# Substitutions in a nanobody against MepM

The target was the bacterial murein DD-endopeptidase MepM.

Target sequence: MNKLVHAIFLTLSLSACAEQAVDCSVFDEQAKSKYILPFQKGESYKVEVATGHYRASNGGVGLYAVDFNMPIGTTIVAARAGEVVAVREQFEDWNGKDLAENFVFIKHADGTVARYFHLTHLGALVEEGEQVKQGQIIAKSGNTGQSGGPHLHFDVQTCGPNLPPHYNQKPCGQTLPVVFENTKPHQCGIEAGKVYKAI

Starting nanobody, numbered sequentially rather than by an antibody scheme: QVQLQESGGGLVQPGGSLRLSCIASGRTFSIYTMGWFRQVPGKERTFVSGIEWDSDITYYVNSVKGRFTISRDRAKNTVYLQMNSLKPEDTAVYYCAAAIFENYRWYWGQGTQVTVSS

Computed backbone of the complex, before any changes:
Amino acid sequence: MNKLVHAIFLTLSLSACAEQAVDCSVFDEQAKSKYILPFQKGESYKVEVATGHYRASNGGVGLYAVDFNMPIGTTIVAARAGEVVAVREQFEDWNGKDLAENFVFIKHADGTVARYFHLTHLGALVEEGEQVKQGQIIAKSGNTGQSGGPHLHFDVQTCGPNLPPHYNQKPCGQTLPVVFENTKPHQCGIEAGKVYKAI
Amino acid sequence: QVQLQESGGGLVQPGGSLRLSCIASGRTFSIYTMGWFRQVPGKERTFVSGIEWDSDITYYVNSVKGRFTISRDRAKNTVYLQMNSLKPEDTAVYYCAAAIFENYRWYWGQGTQVTVSS
């Protein structure tokens, strides 16, 4: 019996963002979330892409990824405490090349991995093996790799960080639904087109 | 889906100025970012300047800061590059580029030649 049948049923819910109510039950209660917005308190940024909207543009960047629109060089903080398990920072902004993006990955105590993509050239402010606290400055945002403009791509995955999957490869590219405890209510997750302030 | 048309290239002496224009047209689309890139024969295309369409935040490669100015006219879907104090090393084919919200893909113009020579 083939295990892939369950994956097919889960992919049918991809249309919920466009045509039907978002399944809010997949998100944790915001007040109990382990995550804060990945930028400094007092800052506000618009979300360009959120839950369900990655499905069409690049062949499966994760369902629950969030793109925060922000200028190159914006200070990025750890959304949750963990260990830095991967760093890449050699690529130049505006390169437009898939697989040529800078990043920081942070592994949490529960084995999940937060991924911070499109960082600027030399924009990692932490090293592999470093322990980081929630809210610690970790990077500067950029426009590296296949990106339509300056932003932070943020997601959380269940897969280990040491070898990709490439960030858009399935099945290990499965993102987890994330809410952020330090901003305005977002009962069904972060919404595209809205501005969120880190409080 | 989106077509880009550059204009304003040409031959100019060192220290001179040119103004490039690029019009985006096509079916319904929403511009995310527009910018200018340049290419010298035998080399990769490189970034010159970019503008975020809604926020009007601008970016420049270091070699053109203070000499080039990017701007846009949202009503005309047009981006401009004012190039002042031109140097021989600015000689290249200049390409307009745009990314749109509908698919986040970059669309490219056909390029316009800029030649800075005595």

All structures and outcomes here were computed, and none was tested experimentally.

## Round 1: Y32T and Y59M

With Y32T and Y59M, predicted binding was much weaker. In the starting nanobody, Tyr32 in CDR1 lay against target Gly148 and Gly149. Tyr59 in CDR2 contacted target Ile72, Trp94 and Pro150 and hydrogen-bonded to the Ile72 backbone. The variant, lacking both rings, could not be placed reliably, and either loss may have been responsible.

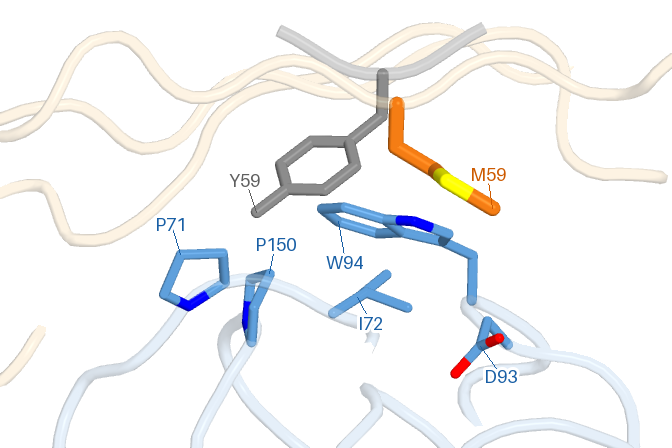
Y59M, with the old side chain gray, the new one orange, and target residues including Ile72, Trp94 and Pro150 blue. Only one of the repeated predictions is pictured each time, with dashes for its possible hydrogen bonds; a bond that most other predictions lack is treated as absent in the text.

## Round 2: Y32E, D54Y, Y59N and R105K

The combination of Y32E, D54Y, Y59N and R105K ranked far lower, with no dependable pose. Binder Asp54 had only grazed target Lys46, and binder Arg105 had no consistent partner, so replacing the two interface tyrosines with smaller polar residues was the likelier cause.

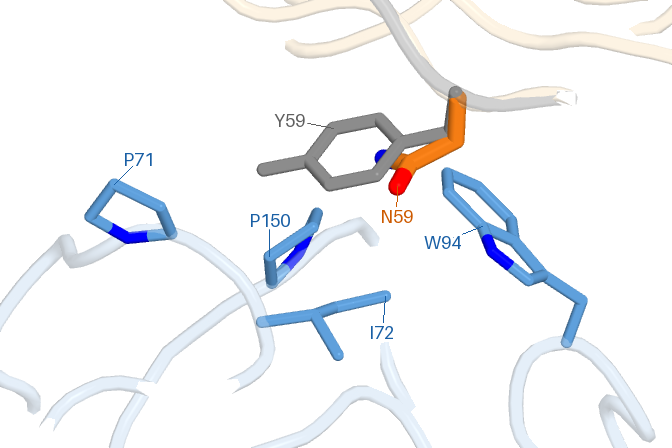
Y59N, superimposed on the parent's pose, near target Pro71, Ile72, Trp94 and Pro150.

## Round 3: Y32K, D54S, A99G and F101W

Together, Y32K, D54S, A99G and F101W strengthened predicted binding, and this variant became the parent. Lys32 kept the tyrosine's contacts with target Gly148 and Gly149, while adding a salt bridge to Glu48 and hydrogen bonds to Asn69 and the Pro150 backbone. A flexible chain ending in an amine plausibly suited this cluster of oxygen atoms.

In CDR3, Trp101 met target Glu48 as phenylalanine had, and Tyr104 gained a hydrogen bond to target Asp67, although Trp106 lost its bond to the target's Ser147 backbone. Binder Ser54 and Gly99 made little or no contact. No substitution could be credited alone.

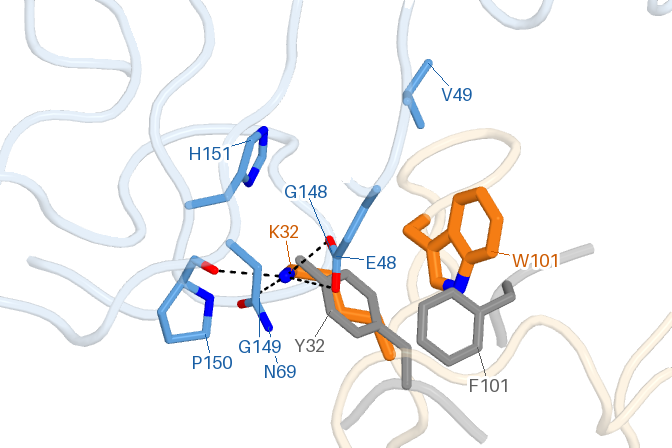
Y32K and F101W beside target Glu48, Asn69, Gly148 and Pro150.

## Round 4: G50D, S54R, Y59N and W106Y

G50D, S54R, Y59N and W106Y were predicted to be strongly deleterious as a set. In the parent, Tyr59 and Trp106 both rested against target Trp94, with binder Gly50 at its edge. Shrinking the aromatic neighbours of that indole and placing a carboxylate nearby may have spoiled a hydrophobic patch, but the variant's pose was too uncertain to tell.

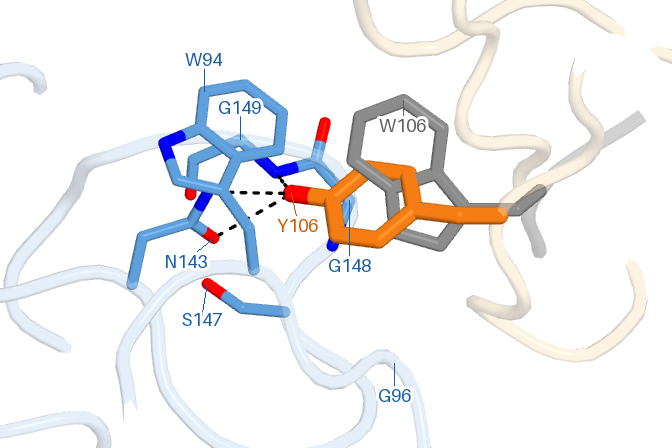
W106Y near target Trp94, Ser147 and Gly148.

## Round 5: N103D

N103D alone had a large negative predicted effect. Asn103 in CDR3 had merely brushed target Gln146, yet exchanging its amide for a carboxylate left no reliable pose. The added charge may have mattered, but the contacts did not explain the result.

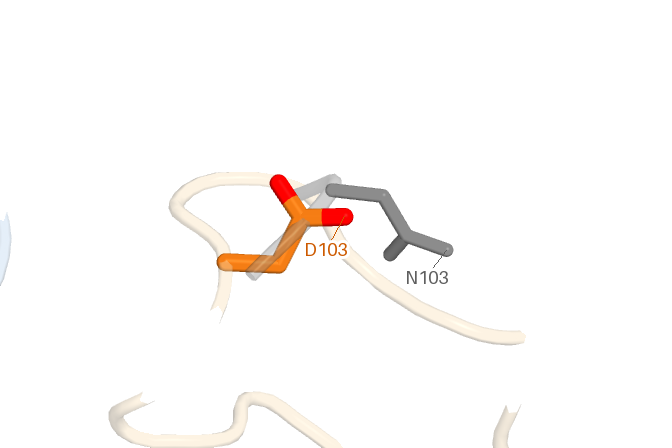
N103D, with no target residue close enough to be drawn.

## Round 6: T33G, Y59V, W101M and Y104G

The variant carrying T33G, Y59V, W101M and Y104G ranked far below the parent. Binder Thr33 and Tyr59 had contacted target Trp94, while in CDR3 Trp101 had met target Glu48 and Tyr104 had bonded to target Asp67. Trimming side chains across so much of the interface left no credible pose and no way to apportion the loss.

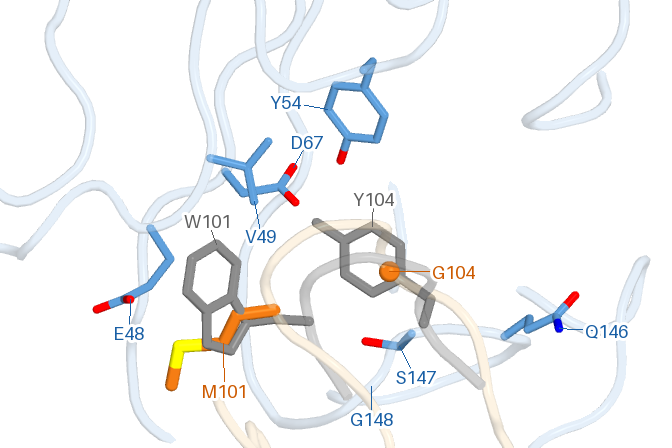
Y104G and W101M near target Glu48, Asp67 and Ser147.

## Round 7: Y104E

Y104E weakened predicted binding. The parent's Tyr104 had hydrogen-bonded to target Asp67. Glutamate found new hydrogen bonds to target His118 and His153, but brought its negative charge close to that aspartate. Binder Lys32 also lost its bonds to target Asn69 and the Pro150 backbone. Repulsion and those losses probably outweighed the gains.

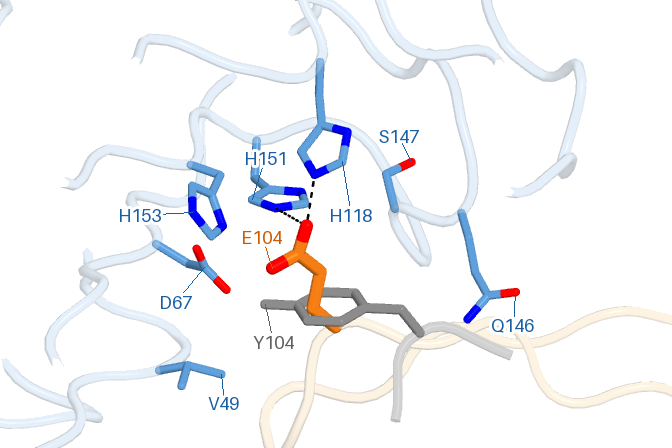
Y104E among target Asp67, His118, His151 and His153.

## Round 8: E52D

E52D was predicted to be beneficial and was carried forward. Glu52 in CDR2 had leaned on target Pro150, whereas the shorter aspartate hydrogen-bonded to target Asn69. Binder Ser54 also gained a bond to that asparagine, and binder Trp101 came into contact with it. With the charge unchanged, the benefit probably came from a better fit around the amide.

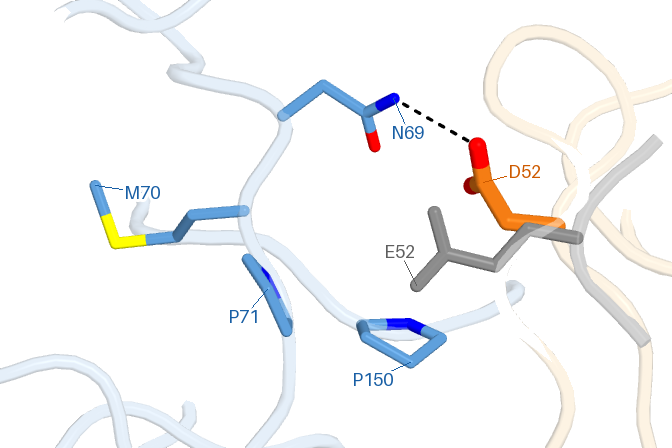
E52D beside target Asn69, Met70, Pro71 and Pro150.

## Round 9: K32Y, I57R, G99A and N103D

Predicted binding was far weaker after K32Y, I57R, G99A and N103D. The restored Tyr32 still lay on target Gly148 and Gly149 but lacked lysine's hydrogen bonds, and those from binder Ser54 and Tyr59 disappeared too. Binder Arg57 kept the contact with target Pro71, and binder Ala99 met target Gly148. Since N103D had been damaging alone, the reversions could not be given all the blame.

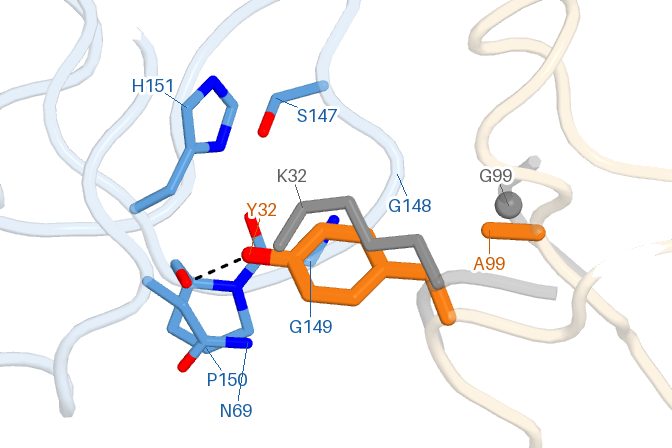
K32Y and G99A near target Asn69, Gly148, Gly149 and Pro150.

## Round 10: G50W and D52S

Pairing G50W with D52S gave a design that ranked much lower and had no trustworthy pose. Binder Gly50 had been just within reach of target Trp94, where an indole may not have fitted. D52S also removed the carboxylate that had bonded to target Asn69, so either change could have contributed.

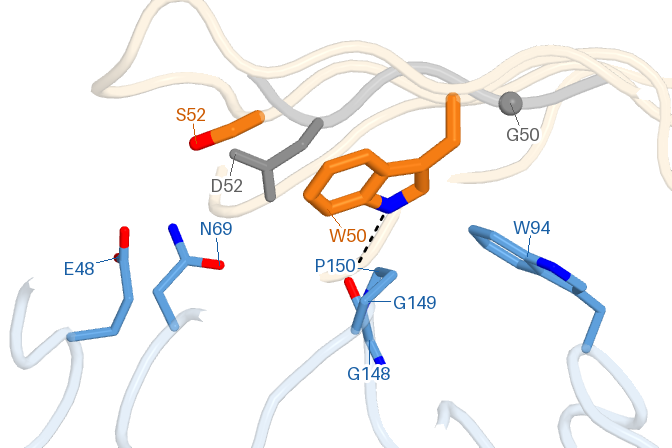
G50W and D52S near target Asn69, Trp94 and Pro150.

## Round 11: K32R, T33Y, Y59I and Y104D

The predicted effect of K32R, T33Y, Y59I and Y104D was strongly negative. Every replaced residue had made hydrogen bonds, to target partners including Asn69, Asp67 and the backbones of Gly148 and Ile72. Binder Asp104 may have repeated the repulsion suspected for glutamate, although no reliable pose was available to show it.

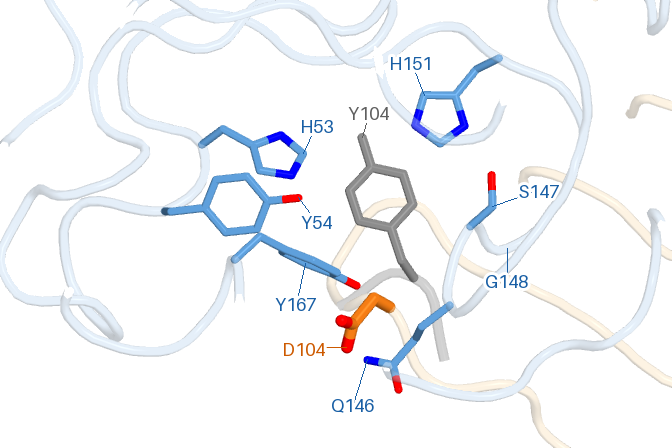
Y104D, superimposed on the parent's pose, near target His53, Ser147 and His151.

## Round 12: W101K and W106S

W101K with W106S greatly weakened predicted binding. In CDR3, Trp101 had covered target Glu48, Val49 and Asn69, and Trp106 had spanned target Trp94, Gly96, Gly148 and Gly149. Neither replacement offered a comparable flat surface, which may be why the variant had no well-defined placement.

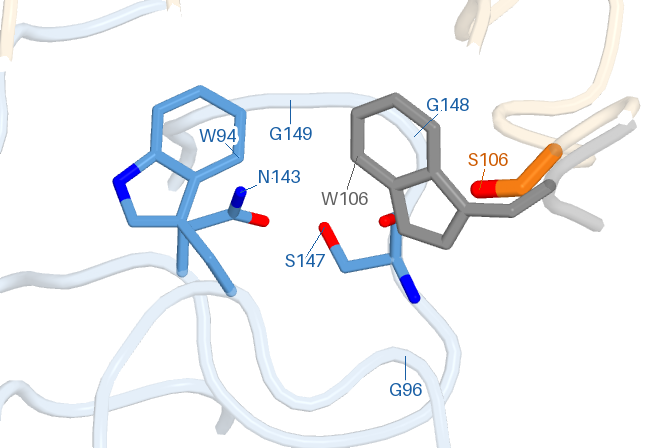
W106S near target Trp94, Gly96, Gly148 and Gly149.

## Round 13: K32R, D52V, W101R and N103D

K32R, D52V, W101R and N103D together ranked far lower. The binder's Arg32 and Arg101 formed salt bridges with target Asp67 and Glu48, respectively. However, target Asn69 lost its hydrogen bonds to binder positions 52 and 54, with Val52 resting on target Pro150 instead. The new ion pairs did not rescue the set, but N103D prevented a fair judgement of the arginines.

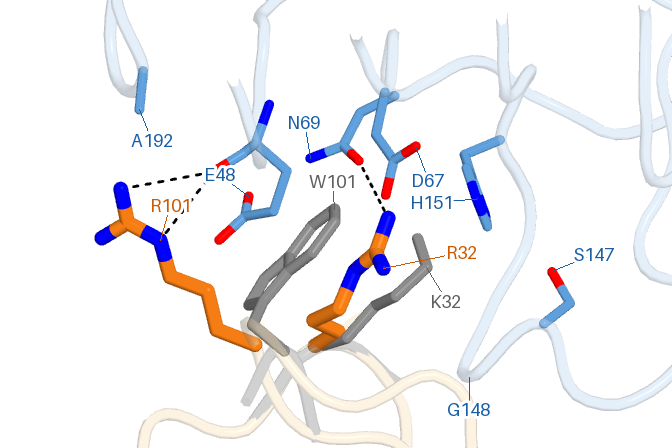
K32R and W101R beside target Glu48, Asp67 and Asn69.

## Round 14: I100T and Y104G

With I100T and Y104G, the design ranked higher and became the parent. Binder Tyr104 had hydrogen-bonded to target His53 and Asp67 and contacted His151. Its replacement only skimmed the target's Gln146 to Gly148 stretch, and binder Thr100 just reached Gly148, where isoleucine had made no steady contact.

Meanwhile, binder Trp101 gained contacts with target Asp67 and His151, and binder Trp106 recovered its bond to the target's Ser147 backbone. Removing the tyrosine may have let the tryptophans settle better, though I100T's share was not isolated.

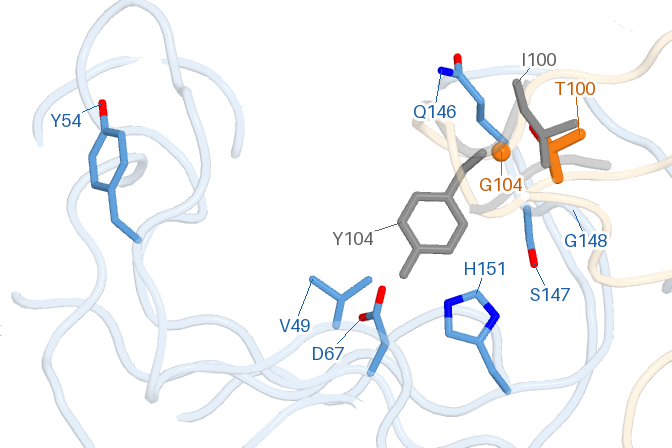
Y104G and I100T near target Asp67, Ser147, Gly148 and His151.

## Round 15: I57L, Y59E, G99A and G104P

I57L, Y59E, G99A and G104P were predicted to be highly deleterious, and the pose was uncertain. Binder Ile57 had touched target Pro71, next to the largely nonpolar patch occupied by binder Tyr59. Glutamate probably suited that patch poorly, and proline may have restricted CDR3.

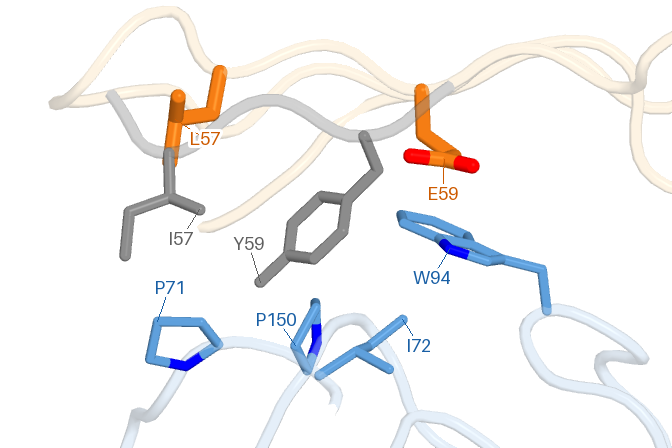
Y59E and I57L near target Pro71, Ile72, Trp94 and Pro150.

## Round 16: T33F

T33F was predicted to be neutral and was not retained. Binder Thr33 had contacted target Trp94 and hydrogen-bonded to the Gly148 backbone. Phenylalanine lost that bond but kept Trp94 and reached target Pro150, while binder Asp52 regained a bond to target Asn69. These changes apparently balanced out.

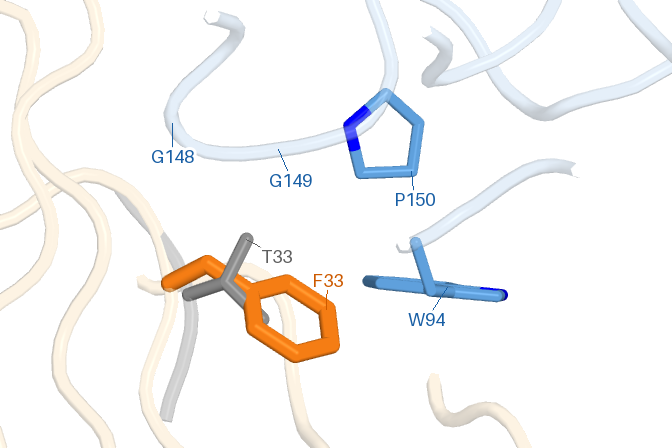
T33F beside target Trp94, Gly148, Gly149 and Pro150.

## Round 17: G99N

On its own, G99N made predicted binding much weaker and left no convincing pose. Gly99 in CDR3 had made only glancing contact with target Gly148. Alanine had fitted here in the starting design, so the larger, polar asparagine may have exceeded the available room.

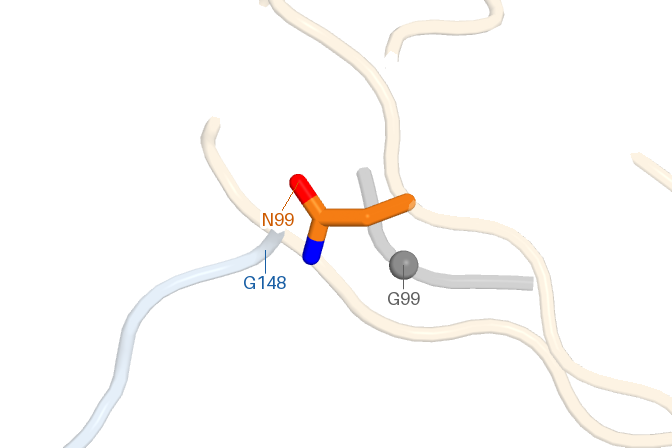
G99N next to target Gly148.

## Round 18: S54T, I57V, Y59A and G99N

S54T, I57V, Y59A and G99N had a large negative predicted effect, again without a reliable pose. The altered CDR2 residues had engaged target Asn69, Pro71 and the patch around Ile72. Losing the tyrosine ring could have hurt, but G99N alone had already caused a large drop.

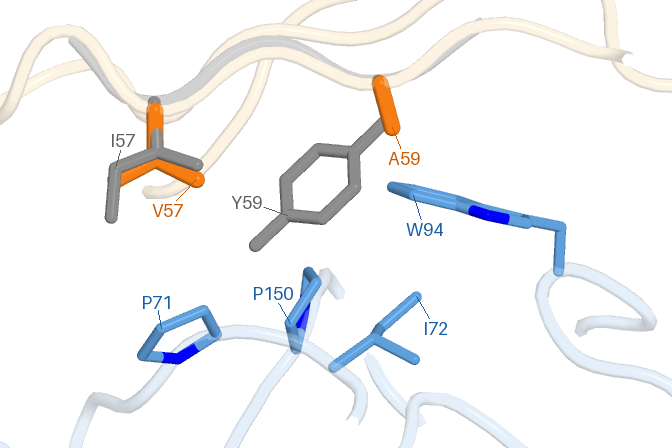
Y59A and I57V, superimposed on the parent's pose, near target Pro71, Ile72, Trp94 and Pro150.

## The final design

The best design came from round 14 and ranked far higher than the start, with a confidently predicted interface. It carried Y32K, E52D, D54S, A99G, I100T, F101W and Y104G.

Final sequence: QVQLQESGGGLVQPGGSLRLSCIASGRTFSIKTMGWFRQVPGKERTFVSGIDWSSDITYYVNSVKGRFTISRDRAKNTVYLQMNSLKPEDTAVYYCAAGTWENGRWYWGQGTQVTVSS

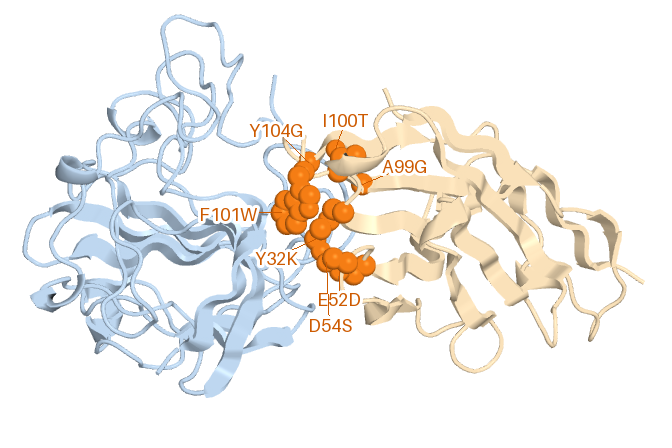
The final complex, with the target pale blue, the binder pale orange and side chains that differ from the start as orange spheres.

## What the predictions favored

Around target Asn69, the predictions favored hydrogen-bonding side chains: lysine at binder position 32 and serine at 54. Aspartate was preferred to glutamate at 52, although its own bond did not persist in the final model.

Aromatic residues carried much of the remaining interface. Binder Trp101 covered target Glu48, Val49, Asp67, Asn69 and His151, while binder Phe47, Tyr59 and Trp106 gathered around target Trp94. Every variant that replaced Tyr59 or Trp106 ranked far lower, though neither was changed alone. Binder position 33 accepted threonine or phenylalanine, binder Ile57 lay against target Pro71, and framework Glu44 kept its salt bridge to target Lys97.

Within CDR3, the favored design had glycine at 99 and 104, perhaps leaving room for the tryptophans. The clearest things to avoid, each shown by a single substitution, were asparagine at 99, aspartate at 103 and glutamate at 104, close to target Asp67.